Biochemist: What stands out on this target is a glutamate in one of its strands, an acid that the binder's third loop has to satisfy. The target is a PRC-barrel domain-containing protein from Geodermatophilaceae, and the sequence shown may be only one domain of it. The binder is a nanobody, numbered sequentially along the chain.
Target sequence: MTADFWNFRDFRPVSAGDIDLSGFEVMGRDGSIGVVDKATNKVSASYLVVDTGDWRPHHQVILPAFTVERMDSEGRVVFVDRTRKEIEDAPDVTRAEMRAARFKDRLSGYYHGLYDTGL
Starting nanobody: QVQLVESGGGLVQTGDSLRLSCAASGRTISSYLMGWFRQAPGKERELVAAINSGGSATYYADFAKGRFTISRDNAKNMLYLRMSSLKPEDTAVYYCAAFEISPSYSPRGRKDYWGQGTQVTVSS

Co-folded model of the target and the binder:
Amino acid sequence: MTADFWNFRDFRPVSAGDIDLSGFEVMGRDGSIGVVDKATNKVSASYLVVDTGDWRPHHQVILPAFTVERMDSEGRVVFVDRTRKEIEDAPDVTRAEMRAARFKDRLSGYYHGLYDTGL
Amino acid sequence: QVQLVESGGGLVQTGDSLRLSCAASGRTISSYLMGWFRQAPGKERELVAAINSGGSATYYADFAKGRFTISRDNAKNMLYLRMSSLKPEDTAVYYCAAFEISPSYSPRGRKDYWGQGTQVTVSS
């Protein structure tokens, strides 16, 4: 069974597709991850590009949309259910791969191990 | 700069309630996302609860839902965590944290502020 990490969860009454997530704070389970640079909301291709700031200088990370556990549109924050270390340990994605959107298979493999969708 | 000082921790028994306070100084916290985190010995720090700048929305970790209540008083520059139905697994150092939320700031140089922590010990 392959988990679909590339769709946002159901956040009723709010839909992530209705909100521009650019500039939102990203809060992980152990502290801030960074700030959303851009978000893509497309069926089976939804993800965040997050600027990590000082803990991973000059880096952006890709967060599959499924990592977002909850969002607060008024407060401009998304909560992800992963730690900074789990996100740091994800496969690096080069700038060329980000521009070409060529990273889903590697990141799906990594995040499968974390979410244990099992069957 | 923001300075955060936690208080209200202590030794309590299973089932007790406890109220933690976090006094902020240096700047008002009214524009900050505020949170409580905890760290037990040998474990990673984990988010307990968070509250947005206006107090209109809260987030709770699964273990905290139904037992803990986060609140803030922006006029007094205070953050609170009321904990009830405490269990031995809630034993940890509890930290207050403030996160600057501003679309006009670059992620580089954005500052997170942390208190020094207050110990909560829950005996069986």
That glutamate is Glu25. How does the starting design meet it and its surroundings?

Structural biologist: None of this binding has been measured; the structures and the outcomes alike are computed. In the starting model, Arg110 in CDR3 forms a salt bridge with target Glu25, and CDR3 Phe99 rests against target Met27 and Ser32. CDR2 covers another stretch: Asn52 hydrogen-bonds to target Asp72, Ser56 to Glu74, and Tyr59 to Glu69 while also lying on Arg70 and Phe79. CDR1 Leu33 sits against target Val77. The framework joins in too, with Leu47 on target Arg29 and Phe79, and Arg45 reaching the backbone of Asp30.

Biochemist: Start in CDR1, with Ser31. What does S31T do?

Structural biologist: This mutant is predicted to bind about as well as the starting design, which remains the running best. Ser31 has no steady contact with the target, and neither does Thr31. The replacement adds one methyl group and keeps the hydroxyl, so a small effect is unsurprising at a position that the target hardly senses.

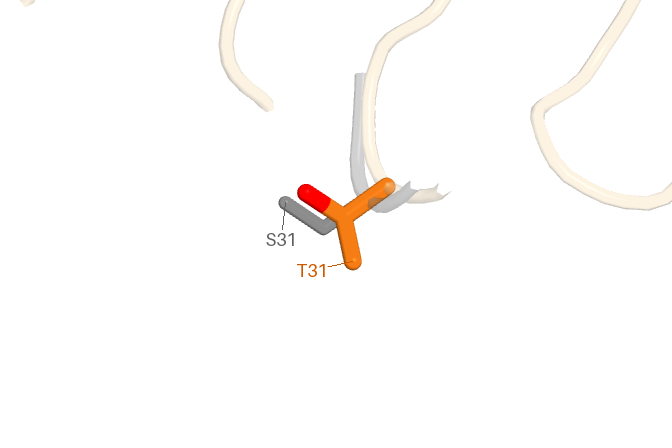
Close-up of S31T, old side chain gray and new one orange (target residues, where drawn, are blue); no target residue is close enough to be drawn. Here and below, any dashes link polar atoms that lie close in one sampled model; the text follows the consensus of the predictions, so the two can differ.

Biochemist: Now Tyr59, at the end of CDR2. What about Y59L?

Structural biologist: It is predicted to bind far worse, so the starting design stays the running best. Tyr59 hydrogen-bonds to target Glu69 and lies against Glu69, Arg70 and Phe79. For Leu59 the model offers no dependable placement, so its new contacts can't be read. Leucine has neither the ring nor the hydroxyl, and the likely cost is losing what tyrosine offers this mixed polar and greasy patch.

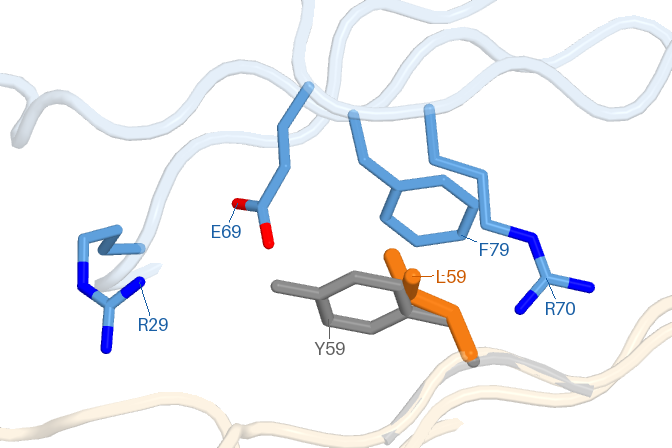
Close-up of Y59L, the mutant laid onto the earlier design's pose, with target Arg29, Glu69, Arg70 and Phe79.

Biochemist: In CDR3, Glu100 lies near the target's own Glu25. What does E100D give?

Structural biologist: A mutant predicted to bind worse, though the drop is not among the largest kind. The running best is unchanged. Glu100 only grazes target Glu25, and the pose of Asp100 is uncertain. Since both side chains are acidic, charge alone can't account for the loss; the shorter side chain may matter, but the contacts don't show how.

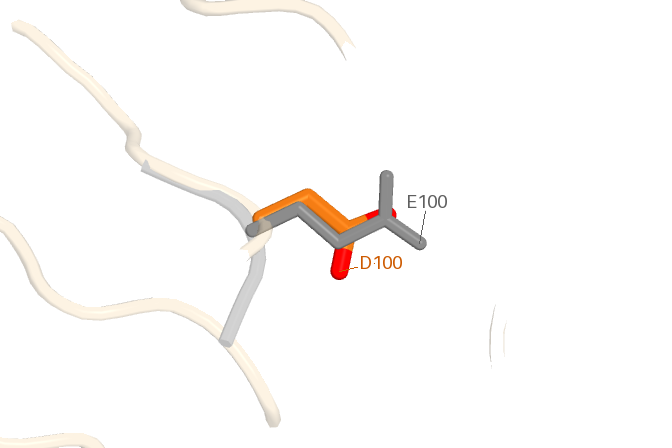
Close-up of E100D, the mutant laid onto the earlier design's pose; no target residue is close enough to be drawn.

Biochemist: Further along CDR3 is Tyr105. How does Y105K fare?

Structural biologist: The mutant is predicted to bind better and becomes the running best. Tyr105 has no steady contact with the target. Lys105 makes light contact with target Ser22, Gly23, Val35, Asp37 and Asp51. Two of those neighbors are acids, so the gain plausibly comes from placing a positive charge near them, even though no salt bridge is seen.

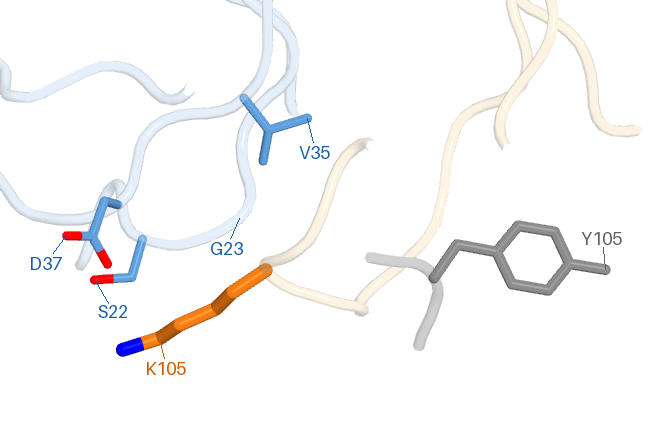
Close-up of Y105K, the old binder laid onto the new pose, with target Ser22, Gly23, Val35 and Asp37.

Biochemist: With Lys105 in place, take two CDR3 positions together, Glu100 and Gly109: E100V/G109N.

Structural biologist: Together they are predicted to bind far worse, and the Lys105 design remains the running best. Before the change, Glu100 lightly touches target Glu25 and Gly109 lightly touches Asp54. Neither Val100 nor Asn109 is placed reliably. Valine removes a charge and asparagine adds bulk where there was none, but the pair can't be separated, so neither replacement can be blamed alone.

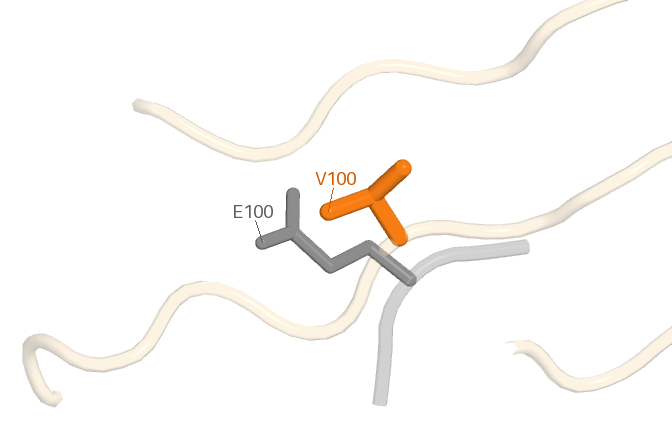
Close-up of E100V; no target residue is close enough to be drawn.

Biochemist: Arg110, in CDR3, is the residue paired with target Glu25. What does R110Q do?

Structural biologist: The prediction is far worse binding, and the running best stands. Arg110 holds Glu25 through a salt bridge. Gln110 still hydrogen-bonds to Glu25 and rests on target Val35, while Pro107 of the binder loses its own contact with Val35. Glutamine is polar but uncharged, so the missing positive charge is the probable reason.

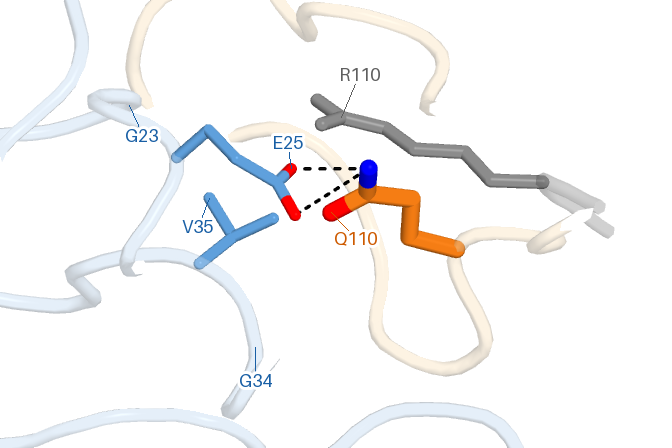
Close-up of R110Q, with target Gly23, Glu25, Gly34 and Val35.

Biochemist: Ile101 is also in CDR3. What comes of I101V?

Structural biologist: Little changes: the mutant is predicted to bind about as well as the running best, which is kept. Ile101 lies against target Glu25, whereas Val101 only skims Gly75 and Arg76. Elsewhere, the binder's framework Glu46 gains a salt bridge with target Arg29. Valine is just one carbon smaller, which fits a near-neutral result.

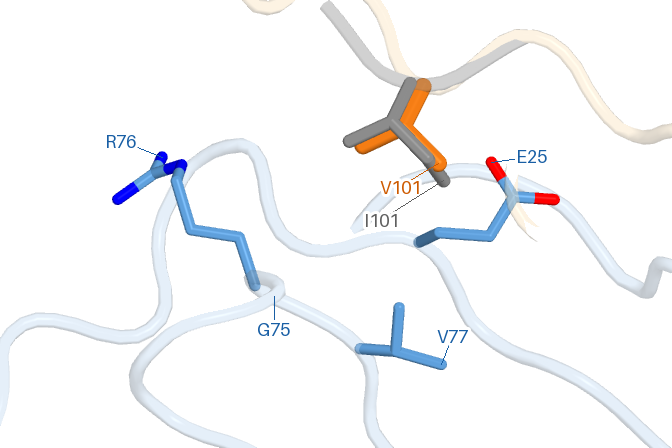
Close-up of I101V, with target Glu25, Gly75, Arg76 and Val77.

Biochemist: And the same replacement combined with one at its neighbor, I101V/S102D?

Structural biologist: That mutant is predicted to bind better, and it becomes the running best. Val101 now rests against target Glu25, as Ile101 did, and the binder's Pro103 gains a contact with target Arg76. Ser102 grazes Gly23 beforehand; Asp102 has no steady contact. As I101V alone is about neutral, the gain appears to need Asp102 alongside Val101. Asp102's own contacts don't explain it, and S102D by itself is untested.

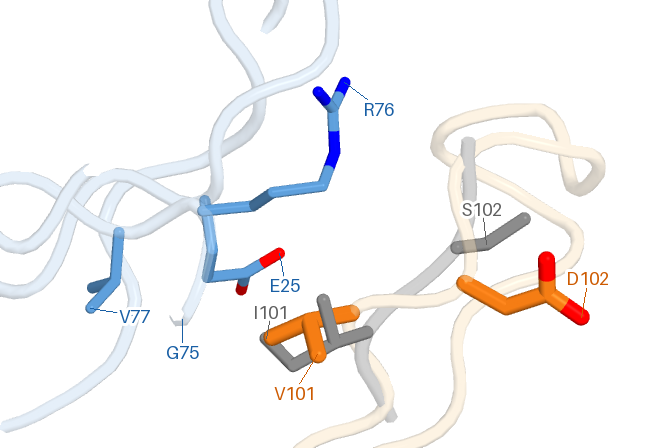
Close-up of I101V/S102D, with target Glu25, Gly75, Arg76 and Val77.

Biochemist: Return to Tyr59 in CDR2, this time with another aromatic: Y59W.

Structural biologist: Y59W is predicted to bind far worse, leaving the running best in place. Yet Trp59 keeps every listed contact: the hydrogen bond to target Glu69 and the packing against Glu69, Arg70 and Phe79. The contacts therefore don't explain the loss. Tryptophan is larger, so a poorer fit is possible, but that is only a guess.

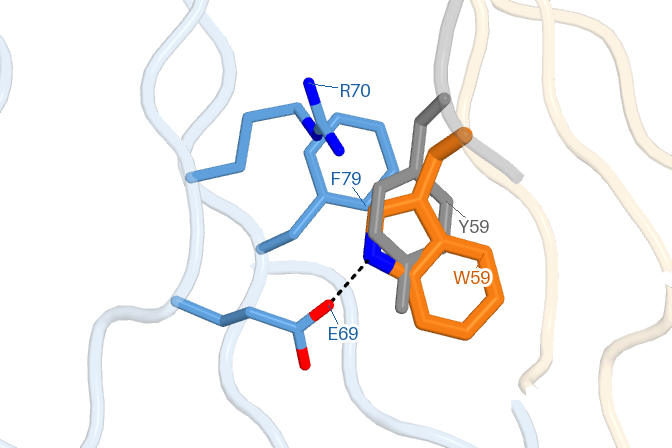
Close-up of Y59W, with target Glu69, Arg70 and Phe79.

Biochemist: Arg110 again, cut back to a methyl group: R110A.

Structural biologist: Binding is predicted to be far worse, and the running best holds. In that design Arg110 does three jobs: it forms the salt bridge with target Glu25, hydrogen-bonds to the backbone of Gly23 and lies along Val35. The model has no trustworthy position for Ala110. Alanine can offer neither the charge nor a side-chain hydrogen bond, and, as with glutamine, the lost charge is a likely cause.

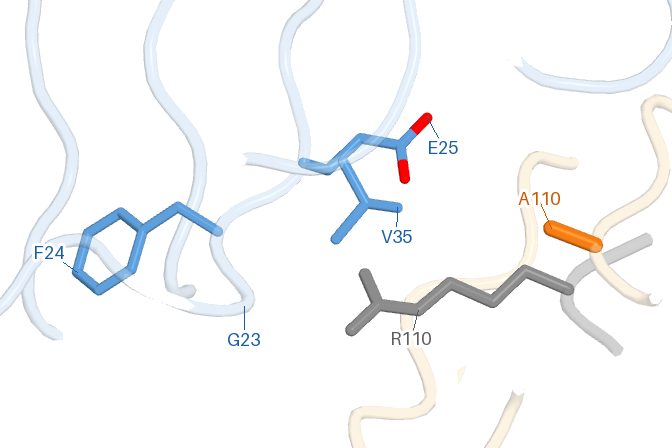
Close-up of R110A, with target Gly23, Phe24, Glu25 and Val35.

Biochemist: Asn52 in CDR2 faces target Asp72. What happens with N52F?

Structural biologist: The mutant is predicted to bind far worse; the running best doesn't change. Asn52 gives up its hydrogen bond to Asp72, and Phe52 instead lies against target Asp72, Val77 and Phe79. The whole pose shifts, and Ser56 loses its hydrogen bond to Glu74. The new greasy contacts evidently don't compensate in the prediction, perhaps because a bulky ring replaces a small polar group beside an acid.

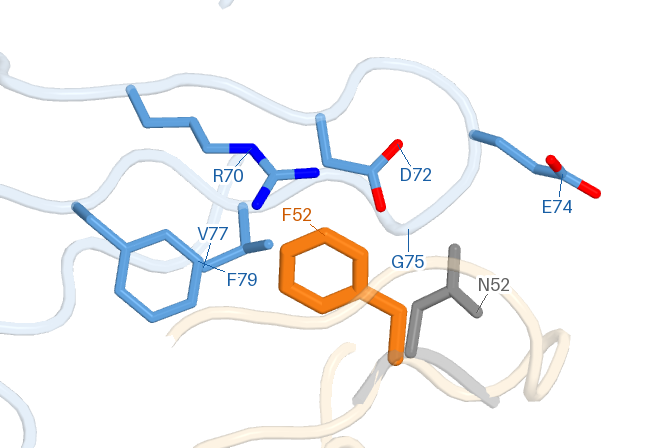
Close-up of N52F, with target Arg70, Asp72, Glu74, Gly75, Val77 and Phe79.

Biochemist: Next, a pair split between CDR2 and CDR3: S56N/E100G.

Structural biologist: The pair is predicted to bind far worse, so the running best is retained. Ser56 hydrogen-bonds to target Glu74, which Asn56 merely grazes; Gly100 has no steady contact. Arg110 gains a hydrogen bond to target Ser32, and Asp112 a salt bridge with Arg84. Against that, Asn52 loses Asp72, Val101 loses Glu25 and Pro103 loses Arg76. The losses are widespread, and the two replacements can't be judged separately.

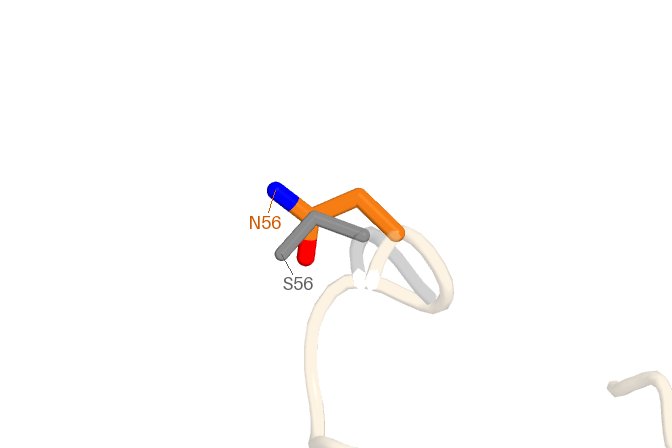
Close-up of S56N, the old binder laid onto the new pose; no target residue is close enough to be drawn.

Biochemist: Another pair, from CDR1 and CDR3: L33A/D112F.

Structural biologist: Far worse binding is predicted, and the running best carries on. Leu33 sits against target Val77, while Asp112 lies close to target Glu25, acid near acid. Neither new side chain has a dependable pose. Alanine offers Val77 much less greasy surface, which may contribute, but the share due to each replacement is unknown.

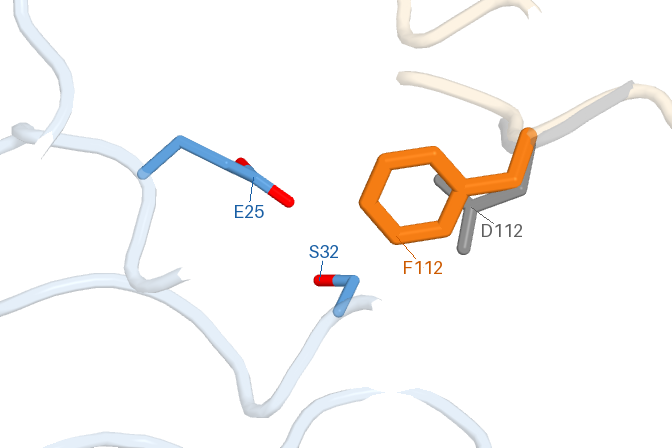
Close-up of D112F, the mutant laid onto the earlier design's pose, with target Glu25 and Ser32.

Biochemist: Within CDR3, consider F99E/S106Y.

Structural biologist: This mutant, too, is predicted to bind far worse than the running best, which stays. Phe99 rests on target Met27 and Ser32; Ser106 has no steady contact. The positions of Glu99 and Tyr106 are both unreliable. Putting a charge where a greasy ring meets methionine is a plausible problem, though the pair leaves the blame unsettled.

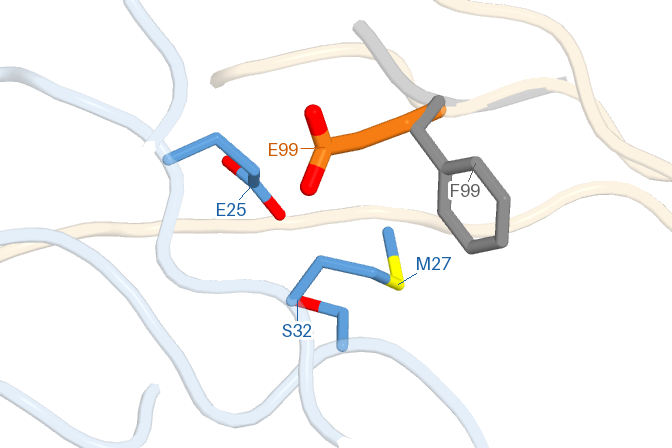
Close-up of F99E, the mutant laid onto the earlier design's pose, with target Glu25, Met27 and Ser32.

Biochemist: Now Ser56 in CDR2 on its own, with S56I.

Structural biologist: S56I is predicted to bind far worse, and the running best is untouched. Ser56 hydrogen-bonds to target Glu74; Ile56 has no steady contact at all. An isoleucine side chain is purely hydrocarbon and can't replace that bond, which probably accounts for at least part of the loss.

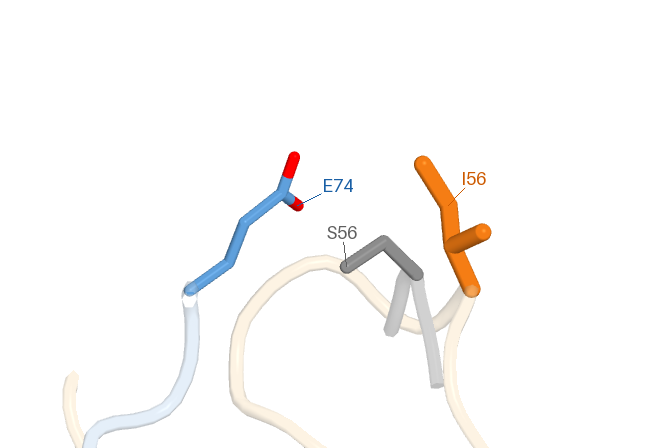
Close-up of S56I, with target Glu74.

Biochemist: Ser56 and Phe99 together: S56N/F99W.

Structural biologist: The prediction is again far worse binding, with no new running best. The starting contacts are Ser56 to target Glu74 and Phe99 to Met27 and Ser32. Neither Asn56 nor Trp99 is confidently placed, so the contacts give no explanation. Both replacements bring larger side chains, but which one hurts, or whether both do, stays open.

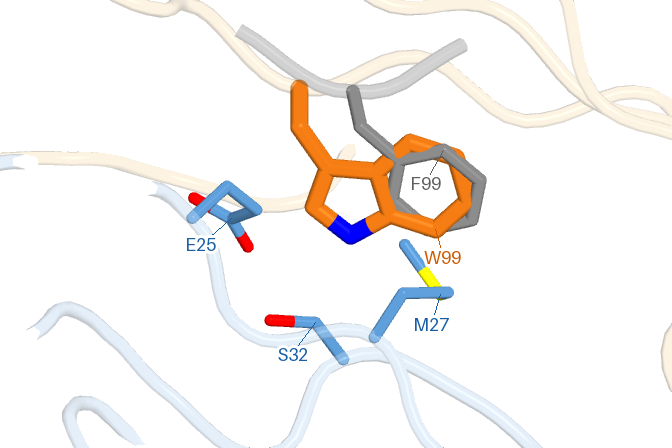
Close-up of F99W from the mutant S56N/F99W, with target Glu25, Met27 and Ser32.

Biochemist: Asp112, near the end of CDR3, lies by target Glu25. What does D112H do?

Structural biologist: D112H is predicted to bind better and becomes the running best. Asp112 sets a negative charge near Glu25's own; His112 hydrogen-bonds to Glu25 instead. Relief from that like-charge pairing is a reasonable explanation. Asn52, over in CDR2, also gains a contact with target Gly75.

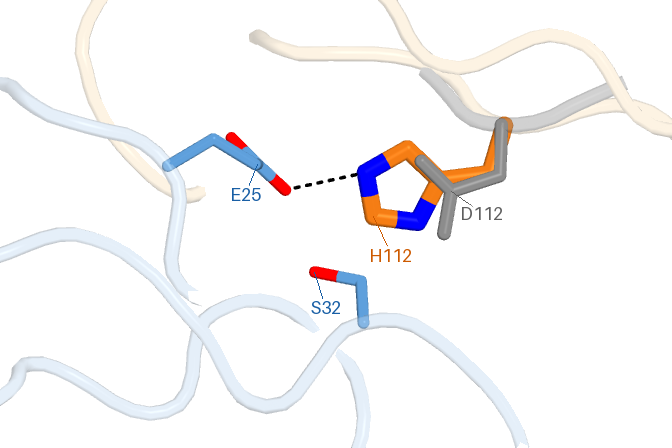
Close-up of D112H, with target Glu25 and Ser32.

Biochemist: With His112 in place, what about F99W/P103S, both in CDR3?

Structural biologist: Together they are predicted to bind far worse, and the His112 design remains the running best. Trp99 keeps target Met27 but loses Ser32. Pro103 lies against target Arg76, which Ser103 only skims, and Asn52 loses Gly75. Those lost contacts fit the direction of the result, but they don't divide it between the two replacements.

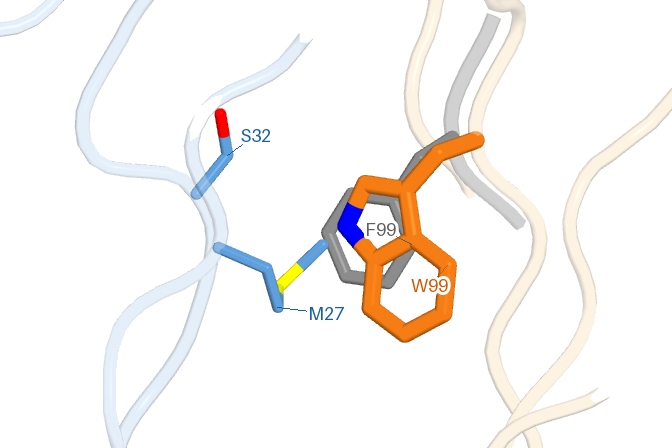
Close-up of F99W from the mutant F99W/P103S, with target Met27 and Ser32.

Biochemist: So where does the design end up?

Structural biologist: The overall best is the His112 design, which carries Y105K, I101V, S102D and D112H. It is predicted to bind far better than the starting nanobody.
Final design: QVQLVESGGGLVQTGDSLRLSCAASGRTISSYLMGWFRQAPGKERELVAAINSGGSATYYADFAKGRFTISRDNAKNMLYLRMSSLKPEDTAVYYCAAFEVDPSKSPRGRKHYWGQGTQVTVSS

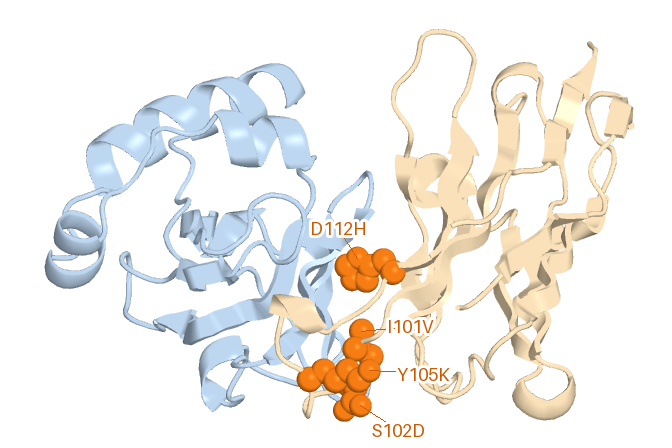
The whole final complex, target pale blue and binder pale orange, with the side chains that differ from the start as orange spheres.

Biochemist: What, then, does this target want from a binder?

Structural biologist: Around target Glu25, the predictions favor positive or hydrogen-bonding side chains. Arginine at 110 is the clearest case, since both glutamine and alanine are predicted to be far worse. Histidine at 112 is favored over aspartate, and lysine at 105 suits a neighborhood with Asp37 and Asp51.

Biochemist: Yet Glu100 is an acid near Glu25 as well.

Structural biologist: Yes, and it warns against a rule built on charge alone. Even aspartate there is predicted to be worse; valine and glycine appear only in poor pairs. Keeping Glu100 is favored, for reasons the contacts leave unclear. Asp102 helps alongside Val101, also without a visible reason.

Biochemist: And the CDR2 side?

Structural biologist: Small polar residues are favored opposite the target's acids: Asn52 for Asp72 and Ser56 for Glu74. Phenylalanine at 52 and isoleucine at 56 are both predicted to be far worse. Position 59 favors tyrosine specifically, over Glu69, Arg70 and Phe79; neither leucine nor tryptophan substitutes well.

Biochemist: Which greasy contacts deserve keeping?

Structural biologist: Leu33 on Val77 and Phe99 on Met27 look worth preserving, but more tentatively, because both were changed only in pairs. The same doubt covers Pro103 on Arg76. What the predictions advise avoiding is bulk or grease in place of the small polar CDR2 residues, and the loss of Arg110's positive charge beside Glu25.